# Binder chemistry at a mixed aromatic and acidic face of RsfS

## The site and the starting antibody

The target is the ribosomal silencing factor RsfS from Chloroflexota, a member of a protein family that keeps the two ribosomal subunits from joining. The binder is an antibody Fv, with a heavy chain (HC) and a light chain (LC).

The site poses a mixed chemical problem. Exposed aromatic rings and aliphatic side chains lie next to acidic residues, histidines and open backbone groups. A binder has to cover the greasy parts while giving the polar and charged parts suitable partners, and a side chain that serves one part may fail a few ångströms away.

Target sequence: MATQQSTPPDAGAAARQAVDTASDKQGSNIVLLDVRAVSAFADYMIVLTAGSVRQLNALSEDLIEAVEKAGPALHHREGSAESGWVLLDFGDVVVHVFSEEQRDFYRLEQVWRAGRELVRIQ

Starting design, heavy chain then light chain: VH: EVQLVESGGGLVKPGGSLKLSCAASGFTFSFYGMSWVRQTPEKRLEWVAMISQGGSITYYPDSVKGRFTISRDNAKNTLYLQMSSLRSEDTAMYYCARVEVLYYFAYWGQGTLVTVSA VL: DIQMTQSPASQSASLGESVTITCLASQTVFPYLAWYQQKPGKSPQLLIYAVNKLADGVPSRFSGSGSGTKFSFKISSLQAEDFVSYYCQQGYIGTMTFGGGTKLEIK

Residues are numbered sequentially along each chain as shown, not by an antibody numbering scheme. All structures and binding outcomes here are computational predictions; nothing has been measured in the laboratory.

In the starting model, the heavy chain covers target residues His75, His76, Ala40, Phe41, Trp85 and Leu87. The light chain covers Glu78, Trp85, Phe105, Tyr106, Leu108, Val111 and Trp112. Each round tests one or more swaps on the incumbent, the best design so far, and a variant replaces it only by outperforming it.

## The light-chain loops over Phe105 to Trp112

The first round combines three swaps: tyrosine in place of HC Ile57 in CDR-H2, valine in place of LC Tyr92 and phenylalanine in place of LC Ile93, both in CDR-L3. The variant underperforms the starting design by a wide margin in silico, so the starting design remains the incumbent. HC Ile57 only grazes target Ala40, and Tyr57 finds no lasting contact. LC Tyr92 rests against target Val111, a contact that Val92 loses, perhaps because its side chain is much smaller. LC Phe93 keeps the neighbors of Ile93, namely target Val38, Val111 and Trp112. The three effects cannot be separated.

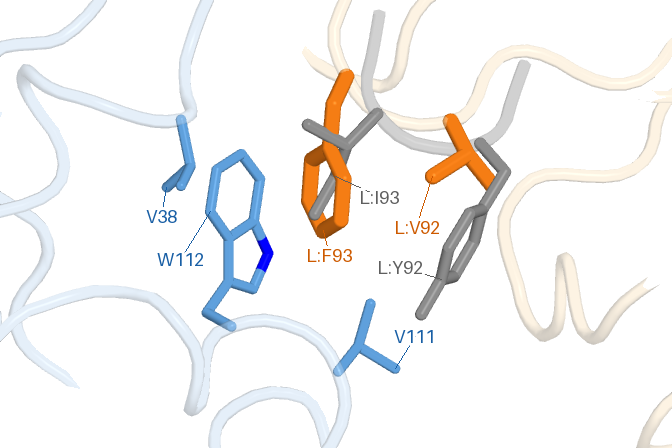
Close-up of phenylalanine in place of LC Ile93 and valine in place of LC Tyr92, with the old side chains in gray, the new ones in orange and target residues Val38, Val111 and Trp112 in blue. In every panel, a dashed line is a polar contact in that particular model; the text counts only contacts that most of the models share.

The next round places threonine at LC Phe30, in CDR-L1. This variant also falls far behind the incumbent in silico, and Phe30 stays. The phenylalanine lies against target Phe105 and Tyr106, whereas Thr30 makes only marginal contact with them and with Val111. As the only swap in the round, it points to the lost aromatic bulk as the likely cause.

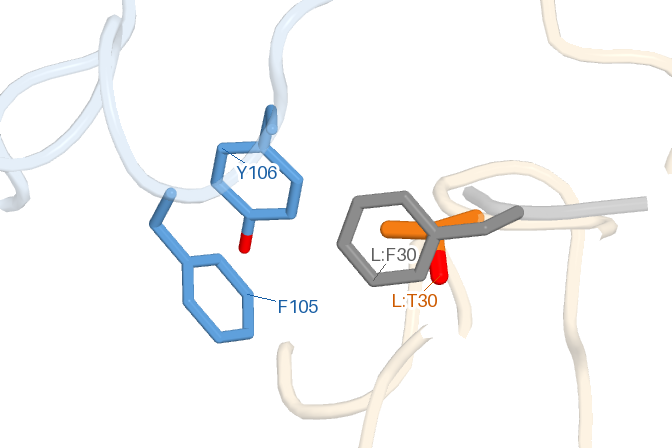
Close-up of threonine in place of LC Phe30, with target residues Phe105 and Tyr106.

The third round brings together phenylalanine in place of HC Tyr103 in CDR-H3, methionine in place of LC Tyr32 in CDR-L1 and histidine in place of LC Asn52 in CDR-L2. Together they underperform the incumbent in silico, and none is kept. HC Tyr103 hydrogen-bonds to the backbone of target Ala40 and packs against Ala40, Phe41 and Trp112; Phe103 retains only Phe41. LC Tyr32 contacts Val111 and Trp112 and hydrogen-bonds to the latter, while Met32 touches Trp112 alone. LC His52 keeps the hydrogen bond of Asn52 to target Tyr106 and adds packing there and on Phe105. The two lost tyrosine hydroxyls may outweigh that gain, though the round does not isolate them.

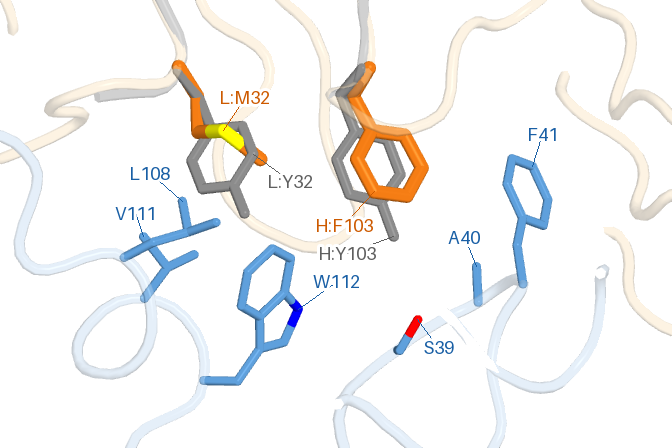
Close-up of phenylalanine in place of HC Tyr103 and methionine in place of LC Tyr32, with target residues Ser39, Ala40, Phe41, Leu108, Val111 and Trp112.

## The heavy-chain loops around Ala40 to Asp43

The fourth round puts arginine in place of HC Ile57, in CDR-H2. The variant outperforms the starting design in silico and becomes the incumbent, so Arg57 is carried forward. Where Ile57 merely skims target Ala40, the Arg57 side chain packs against it, hydrogen-bonds to the backbone of Ser39 and Ala42, and forms a salt bridge with Asp43. A positive charge beside an acidic residue is the probable source of the gain.

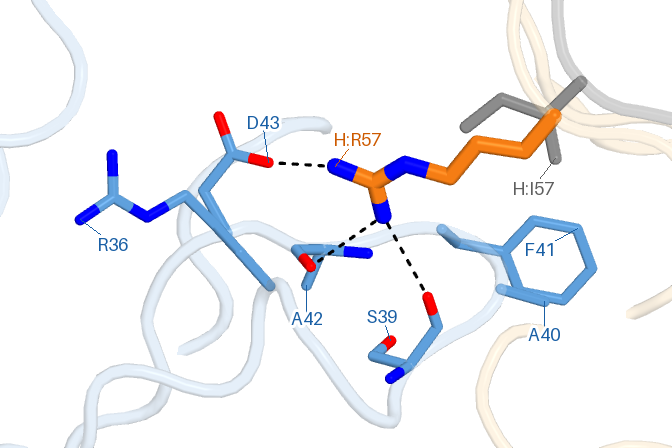
Close-up of arginine in place of HC Ile57, with target residues Arg36, Ser39, Ala40, Phe41, Ala42 and Asp43.

Round five tests lysine in place of HC Phe31 in CDR-H1, proline in place of HC Gln53 in CDR-H2 and tyrosine in place of HC Val101 in CDR-H3. The combination underperforms the incumbent heavily in silico and is dropped. In the incumbent, Phe31 packs on target His75 and hydrogen-bonds to it through its own backbone, Gln53 covers Phe41, and Val101 sits against Asp89 and Val94. The variant's predicted placement is too uncertain for its contacts to be read, so they cannot explain the result or single out a swap.

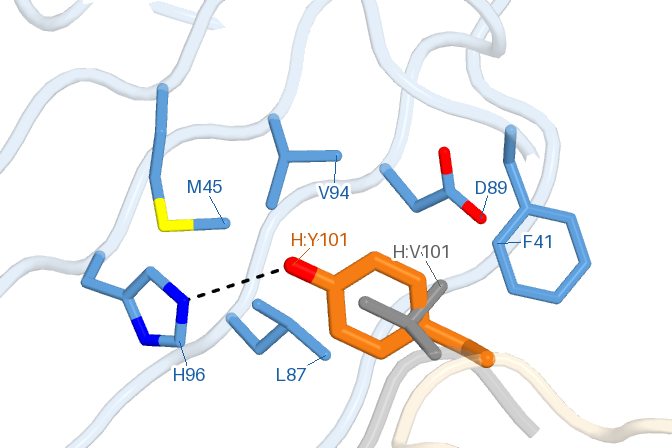
Close-up of tyrosine in place of HC Val101, with target residues Phe41, Met45, Leu87, Asp89, Val94 and His96.

The sixth round joins arginine in place of HC Tyr103, glutamate in place of LC Tyr49 (a framework residue beside CDR-L2) and leucine in place of LC Ile93. In silico it underperforms by a large margin, leaving the incumbent unchanged. Tyr103 loses its contacts with target Ala40, Phe41 and Trp112, Tyr49 its hydrogen bond and packing on Glu78, and Ile93 its contacts with Val38, Val111 and Trp112. None of the replacements settles into a lasting contact. HC Arg57 also gives up its hydrogen bond to the backbone of Ser39. Losing contact at three positions at once probably accounts for the drop, with no way to apportion it.

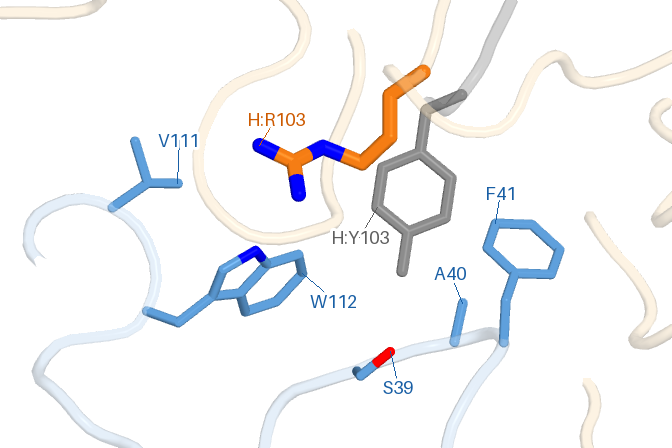
Close-up of arginine in place of HC Tyr103, with target residues Ser39, Ala40, Phe41, Val111 and Trp112.

In round seven, phenylalanine replaces HC Ser52, methionine replaces HC Arg57, and phenylalanine replaces LC Ile93. The variant trails the incumbent by a wide margin in silico, and all three swaps are discarded. Ser52 has only slight contact with target Ala40 and Phe41, while Arg57 holds the salt bridge to Asp43, which uncharged methionine cannot form. That loss may contribute, but the model gives no dependable placement for the variant, and the swaps were made together.

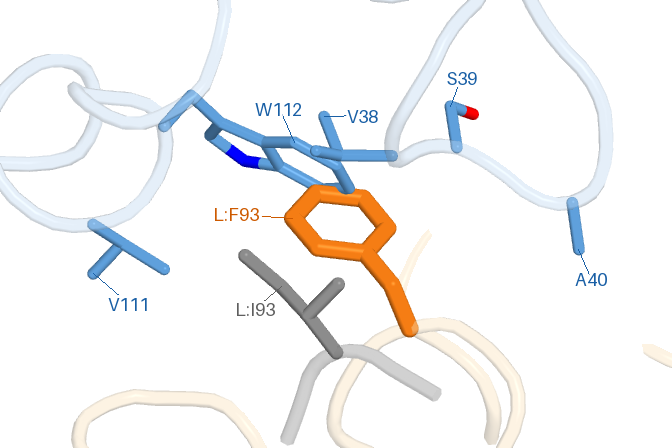
Close-up of phenylalanine in place of LC Ile93, with the variant laid onto the earlier design's pose and target residues Val38, Ser39, Ala40, Val111 and Trp112 shown.

## CDR-H3 between Phe41 and Leu87

Round eight places isoleucine at HC Val101. It performs on a par with the incumbent in silico, so Val101 stays. The valine packs on target Asp89 and Val94; Ile101 keeps both and reaches Phe41 and Leu87 as well. Meanwhile, HC Tyr32 loses its hydrogen bond to the backbone of His75. The added greasy contact and the lost polar one may roughly cancel.

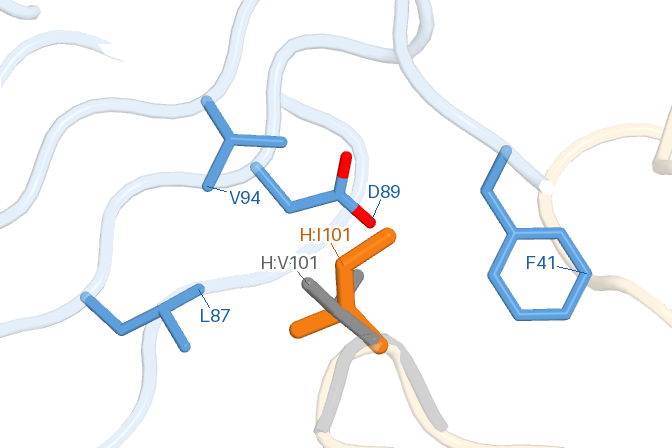
Close-up of isoleucine in place of HC Val101, with target residues Phe41, Leu87, Asp89 and Val94.

The ninth round combines isoleucine in place of HC Leu102 in CDR-H3, leucine in place of LC Pro31 in CDR-L1 and threonine in place of LC Ala50 in CDR-L2. This design underperforms the incumbent by far in silico and is set aside. Ile102 keeps target Leu87 but loses Trp85, and Leu31 keeps Tyr106 but loses Leu108. Thr50 still packs on Trp85 and gains a hydrogen bond from its backbone to Tyr106. Nearby, LC Phe30 shifts from Phe105 and Tyr106 to Val111. The thinner cover over the aromatic residues may explain the fall, but the contacts do not show which swap matters most.

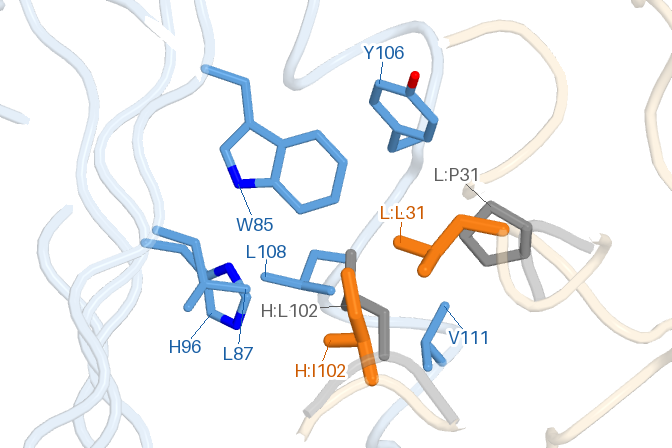
Close-up of leucine in place of LC Pro31 and isoleucine in place of HC Leu102, with target residues Trp85, Leu87, His96, Tyr106, Leu108 and Val111.

Round ten puts tryptophan in place of HC Tyr103. The variant underperforms in silico, and the tyrosine remains. Trp103 still packs on target Ala40 and Phe41, but it lacks the hydrogen bond to the Ala40 backbone and the contact with Trp112. HC Arg57 also loses its packing on Ala40 and its hydrogen bond to the backbone of Ala42. The bulkier ring, without tyrosine's hydroxyl, probably fits this spot less well.

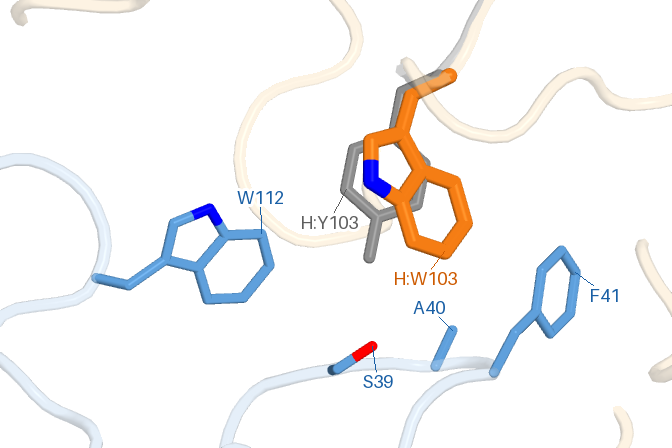
Close-up of tryptophan in place of HC Tyr103, with target residues Ser39, Ala40, Phe41 and Trp112.

## The light-chain edge at Ser83, Gln102 and Tyr106

The eleventh round combines isoleucine in place of HC Val99 in CDR-H3, leucine in place of LC Tyr32 in CDR-L1 and arginine in place of LC Lys53 in CDR-L2. Together they outperform the incumbent in silico, and all three join Arg57 in the new incumbent. Ile99 keeps the valine's packing on target Phe41. Leu32 holds on to Val111 but gives up Leu108 and Trp112, including a hydrogen bond to the latter. Lys53 packs only on Trp85, whereas Arg53 also covers Ser83 and Tyr106 and hydrogen-bonds to Ser83, Gln102 and Tyr106. These new polar contacts are the most visible gain and a plausible reason, but the round does not isolate Arg53.

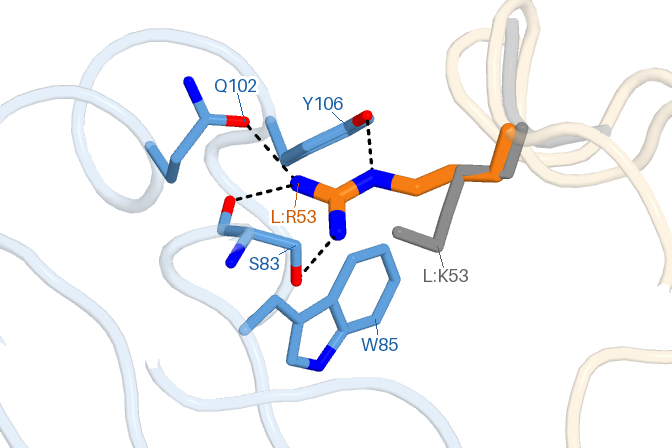
Close-up of arginine in place of LC Lys53, with target residues Ser83, Trp85, Gln102 and Tyr106.

## The edges of CDR-H1 and CDR-H2

In round twelve, serine takes the place of HC Ile51, in CDR-H2. Its performance in silico is level with the incumbent's, and Ile51 is retained. Both residues only brush target Phe41, so the position probably contributes little directly.

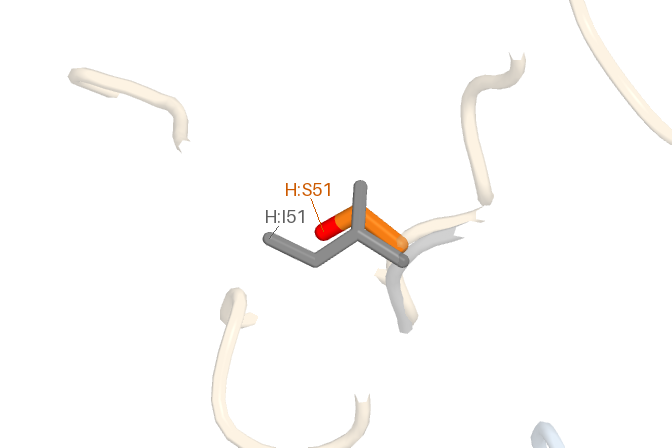
Close-up of serine in place of HC Ile51, with no target residue close enough to be drawn.

Round thirteen joins arginine in place of HC Ser52, valine in place of LC Ala50 and valine in place of LC Ile93. The result matches the incumbent in silico, and none of the swaps is adopted. Arg52 packs on target Phe41, hydrogen-bonds to its backbone and forms salt bridges with Asp43 and Asp92. Val50 adds Tyr106 to the existing contact with Trp85. Val93, however, barely reaches Val111 and loses Val38 and Trp112, and HC Gln53 no longer packs on Phe41. Gains and losses may offset each other, which leaves the value of Arg52 open.

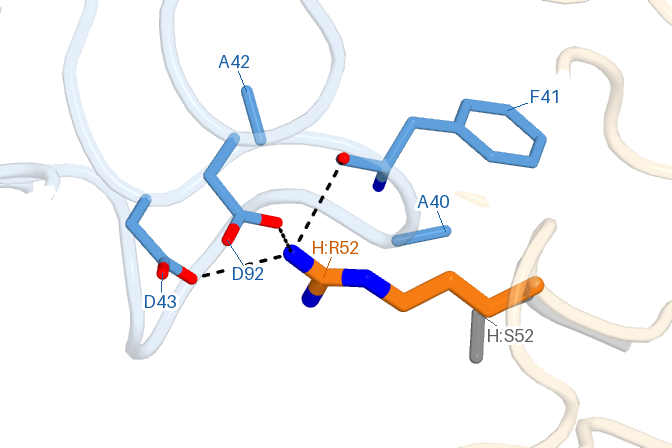
Close-up of arginine in place of HC Ser52, with target residues Ala40, Phe41, Ala42, Asp43 and Asp92.

The following round sets asparagine in place of HC Phe31, in CDR-H1. It performs about as well as the incumbent in silico, which keeps its phenylalanine. Asn31 retains both the packing on target His75 and the hydrogen bond made by the binder's backbone. Since a backbone bond does not depend directly on the side chain, this tolerance is reasonable.

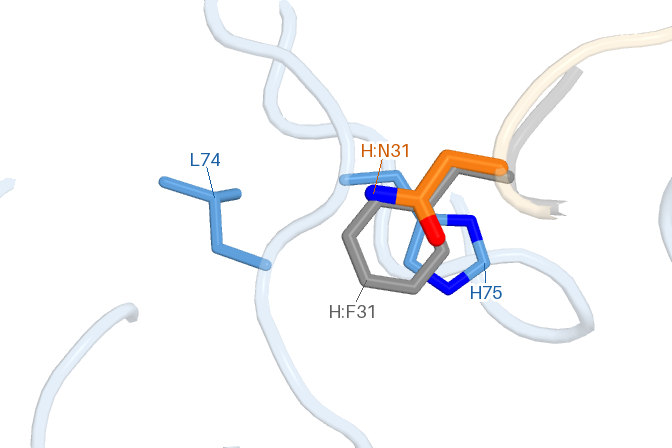
Close-up of asparagine in place of HC Phe31, with target residues Leu74 and His75.

## CDR-L2 and its framework neighbor

Round fifteen replaces LC Asn52 with threonine. The two designs are evenly matched in silico, and Asn52 stays. Thr52 preserves the hydrogen bond to target Tyr106 and adds packing on Phe105. Both side chains are small and polar, which may be enough here.

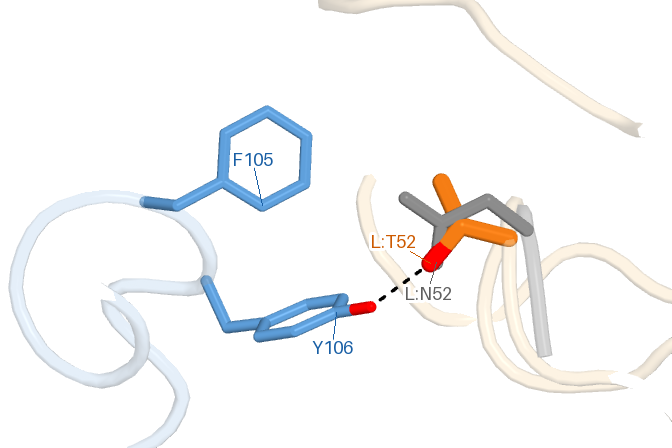
Close-up of threonine in place of LC Asn52, with target residues Phe105 and Tyr106.

Round sixteen puts aspartate in place of LC Tyr49. It neither outperforms nor underperforms the incumbent appreciably in silico, so Tyr49 remains. The tyrosine packs on and hydrogen-bonds to target Glu78, whereas Asp49 brings a like charge close to it. LC Arg53 now forms a salt bridge with Glu78 and HC Tyr104 a hydrogen bond, but Arg53 gives up its bonds to Ser83 and Gln102. This rearrangement may offset the repulsion.

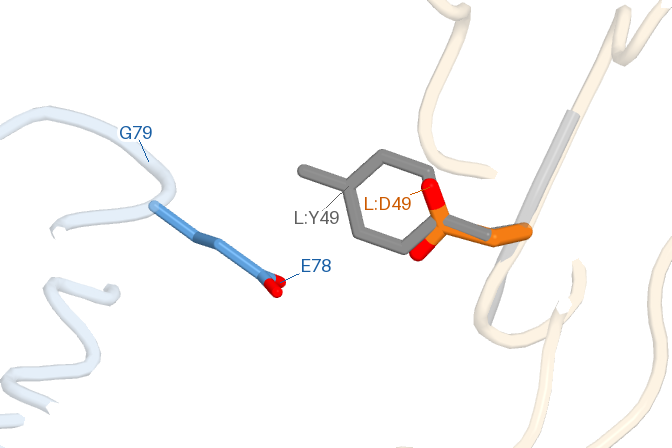
Close-up of aspartate in place of LC Tyr49, with target residues Glu78 and Gly79.

The best design overall is therefore the one from round eleven. It carries Arg57 and Ile99 in the heavy chain and Leu32 and Arg53 in the light chain, and it far outperforms the starting design in silico.

Final design, heavy chain then light chain: VH: EVQLVESGGGLVKPGGSLKLSCAASGFTFSFYGMSWVRQTPEKRLEWVAMISQGGSRTYYPDSVKGRFTISRDNAKNTLYLQMSSLRSEDTAMYYCARIEVLYYFAYWGQGTLVTVSA VL: DIQMTQSPASQSASLGESVTITCLASQTVFPLLAWYQQKPGKSPQLLIYAVNRLADGVPSRFSGSGSGTKFSFKISSLQAEDFVSYYCQQGYIGTMTFGGGTKLEIK

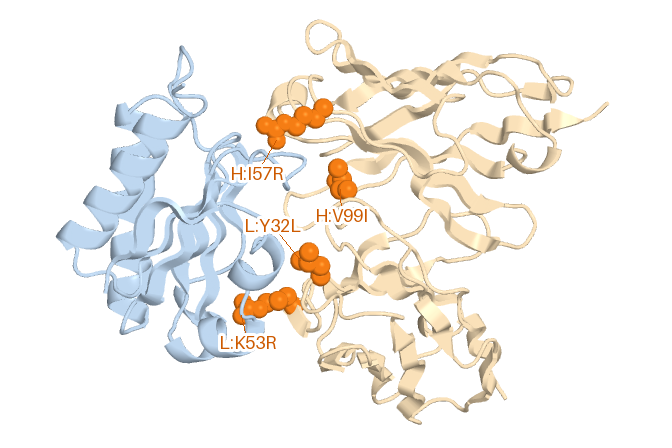
The whole final complex, with the target in pale blue, the binder in pale orange and the side chains that differ from the start as orange spheres.

## What this target wants from a binder

The predictions favor a binder that lays aromatic and aliphatic side chains over the greasy patches and places arginine where acidic or polar groups are within reach. The clearest case is HC position 57, where arginine, tested alone, gains a salt bridge to target Asp43 and backbone contacts around it. At LC position 53, arginine looks well suited to Ser83, Gln102 and Tyr106, though it arrived with two other swaps.

Two aromatic positions stand out. LC position 30 favors phenylalanine against Phe105 and Tyr106, and small, polar threonine is best avoided. HC position 103 favors tyrosine, which combines ring packing with a hydrogen bond to the Ala40 backbone. Tryptophan does worse there on its own, and phenylalanine and arginine appear only in weaker combinations.

Other positions seem more forgiving. Asparagine at HC 31, serine at HC 51, isoleucine at HC 101, aspartate at LC 49 and threonine at LC 52 each leave the prediction about level. That tolerance covers only the residues tested and may depend on the rest of the design, as Asp49 was tried with Arg53 already present.

Some questions stay open because swaps were made together. HC Leu102, LC Pro31 and LC Tyr92 make sensible hydrophobic contacts and were replaced only in combinations that fared far worse, so keeping them is the cautious choice. At LC 93, phenylalanine and leucine appear only in such combinations, while valine appears in one that holds level, so isoleucine is a reasonable default rather than a proven need.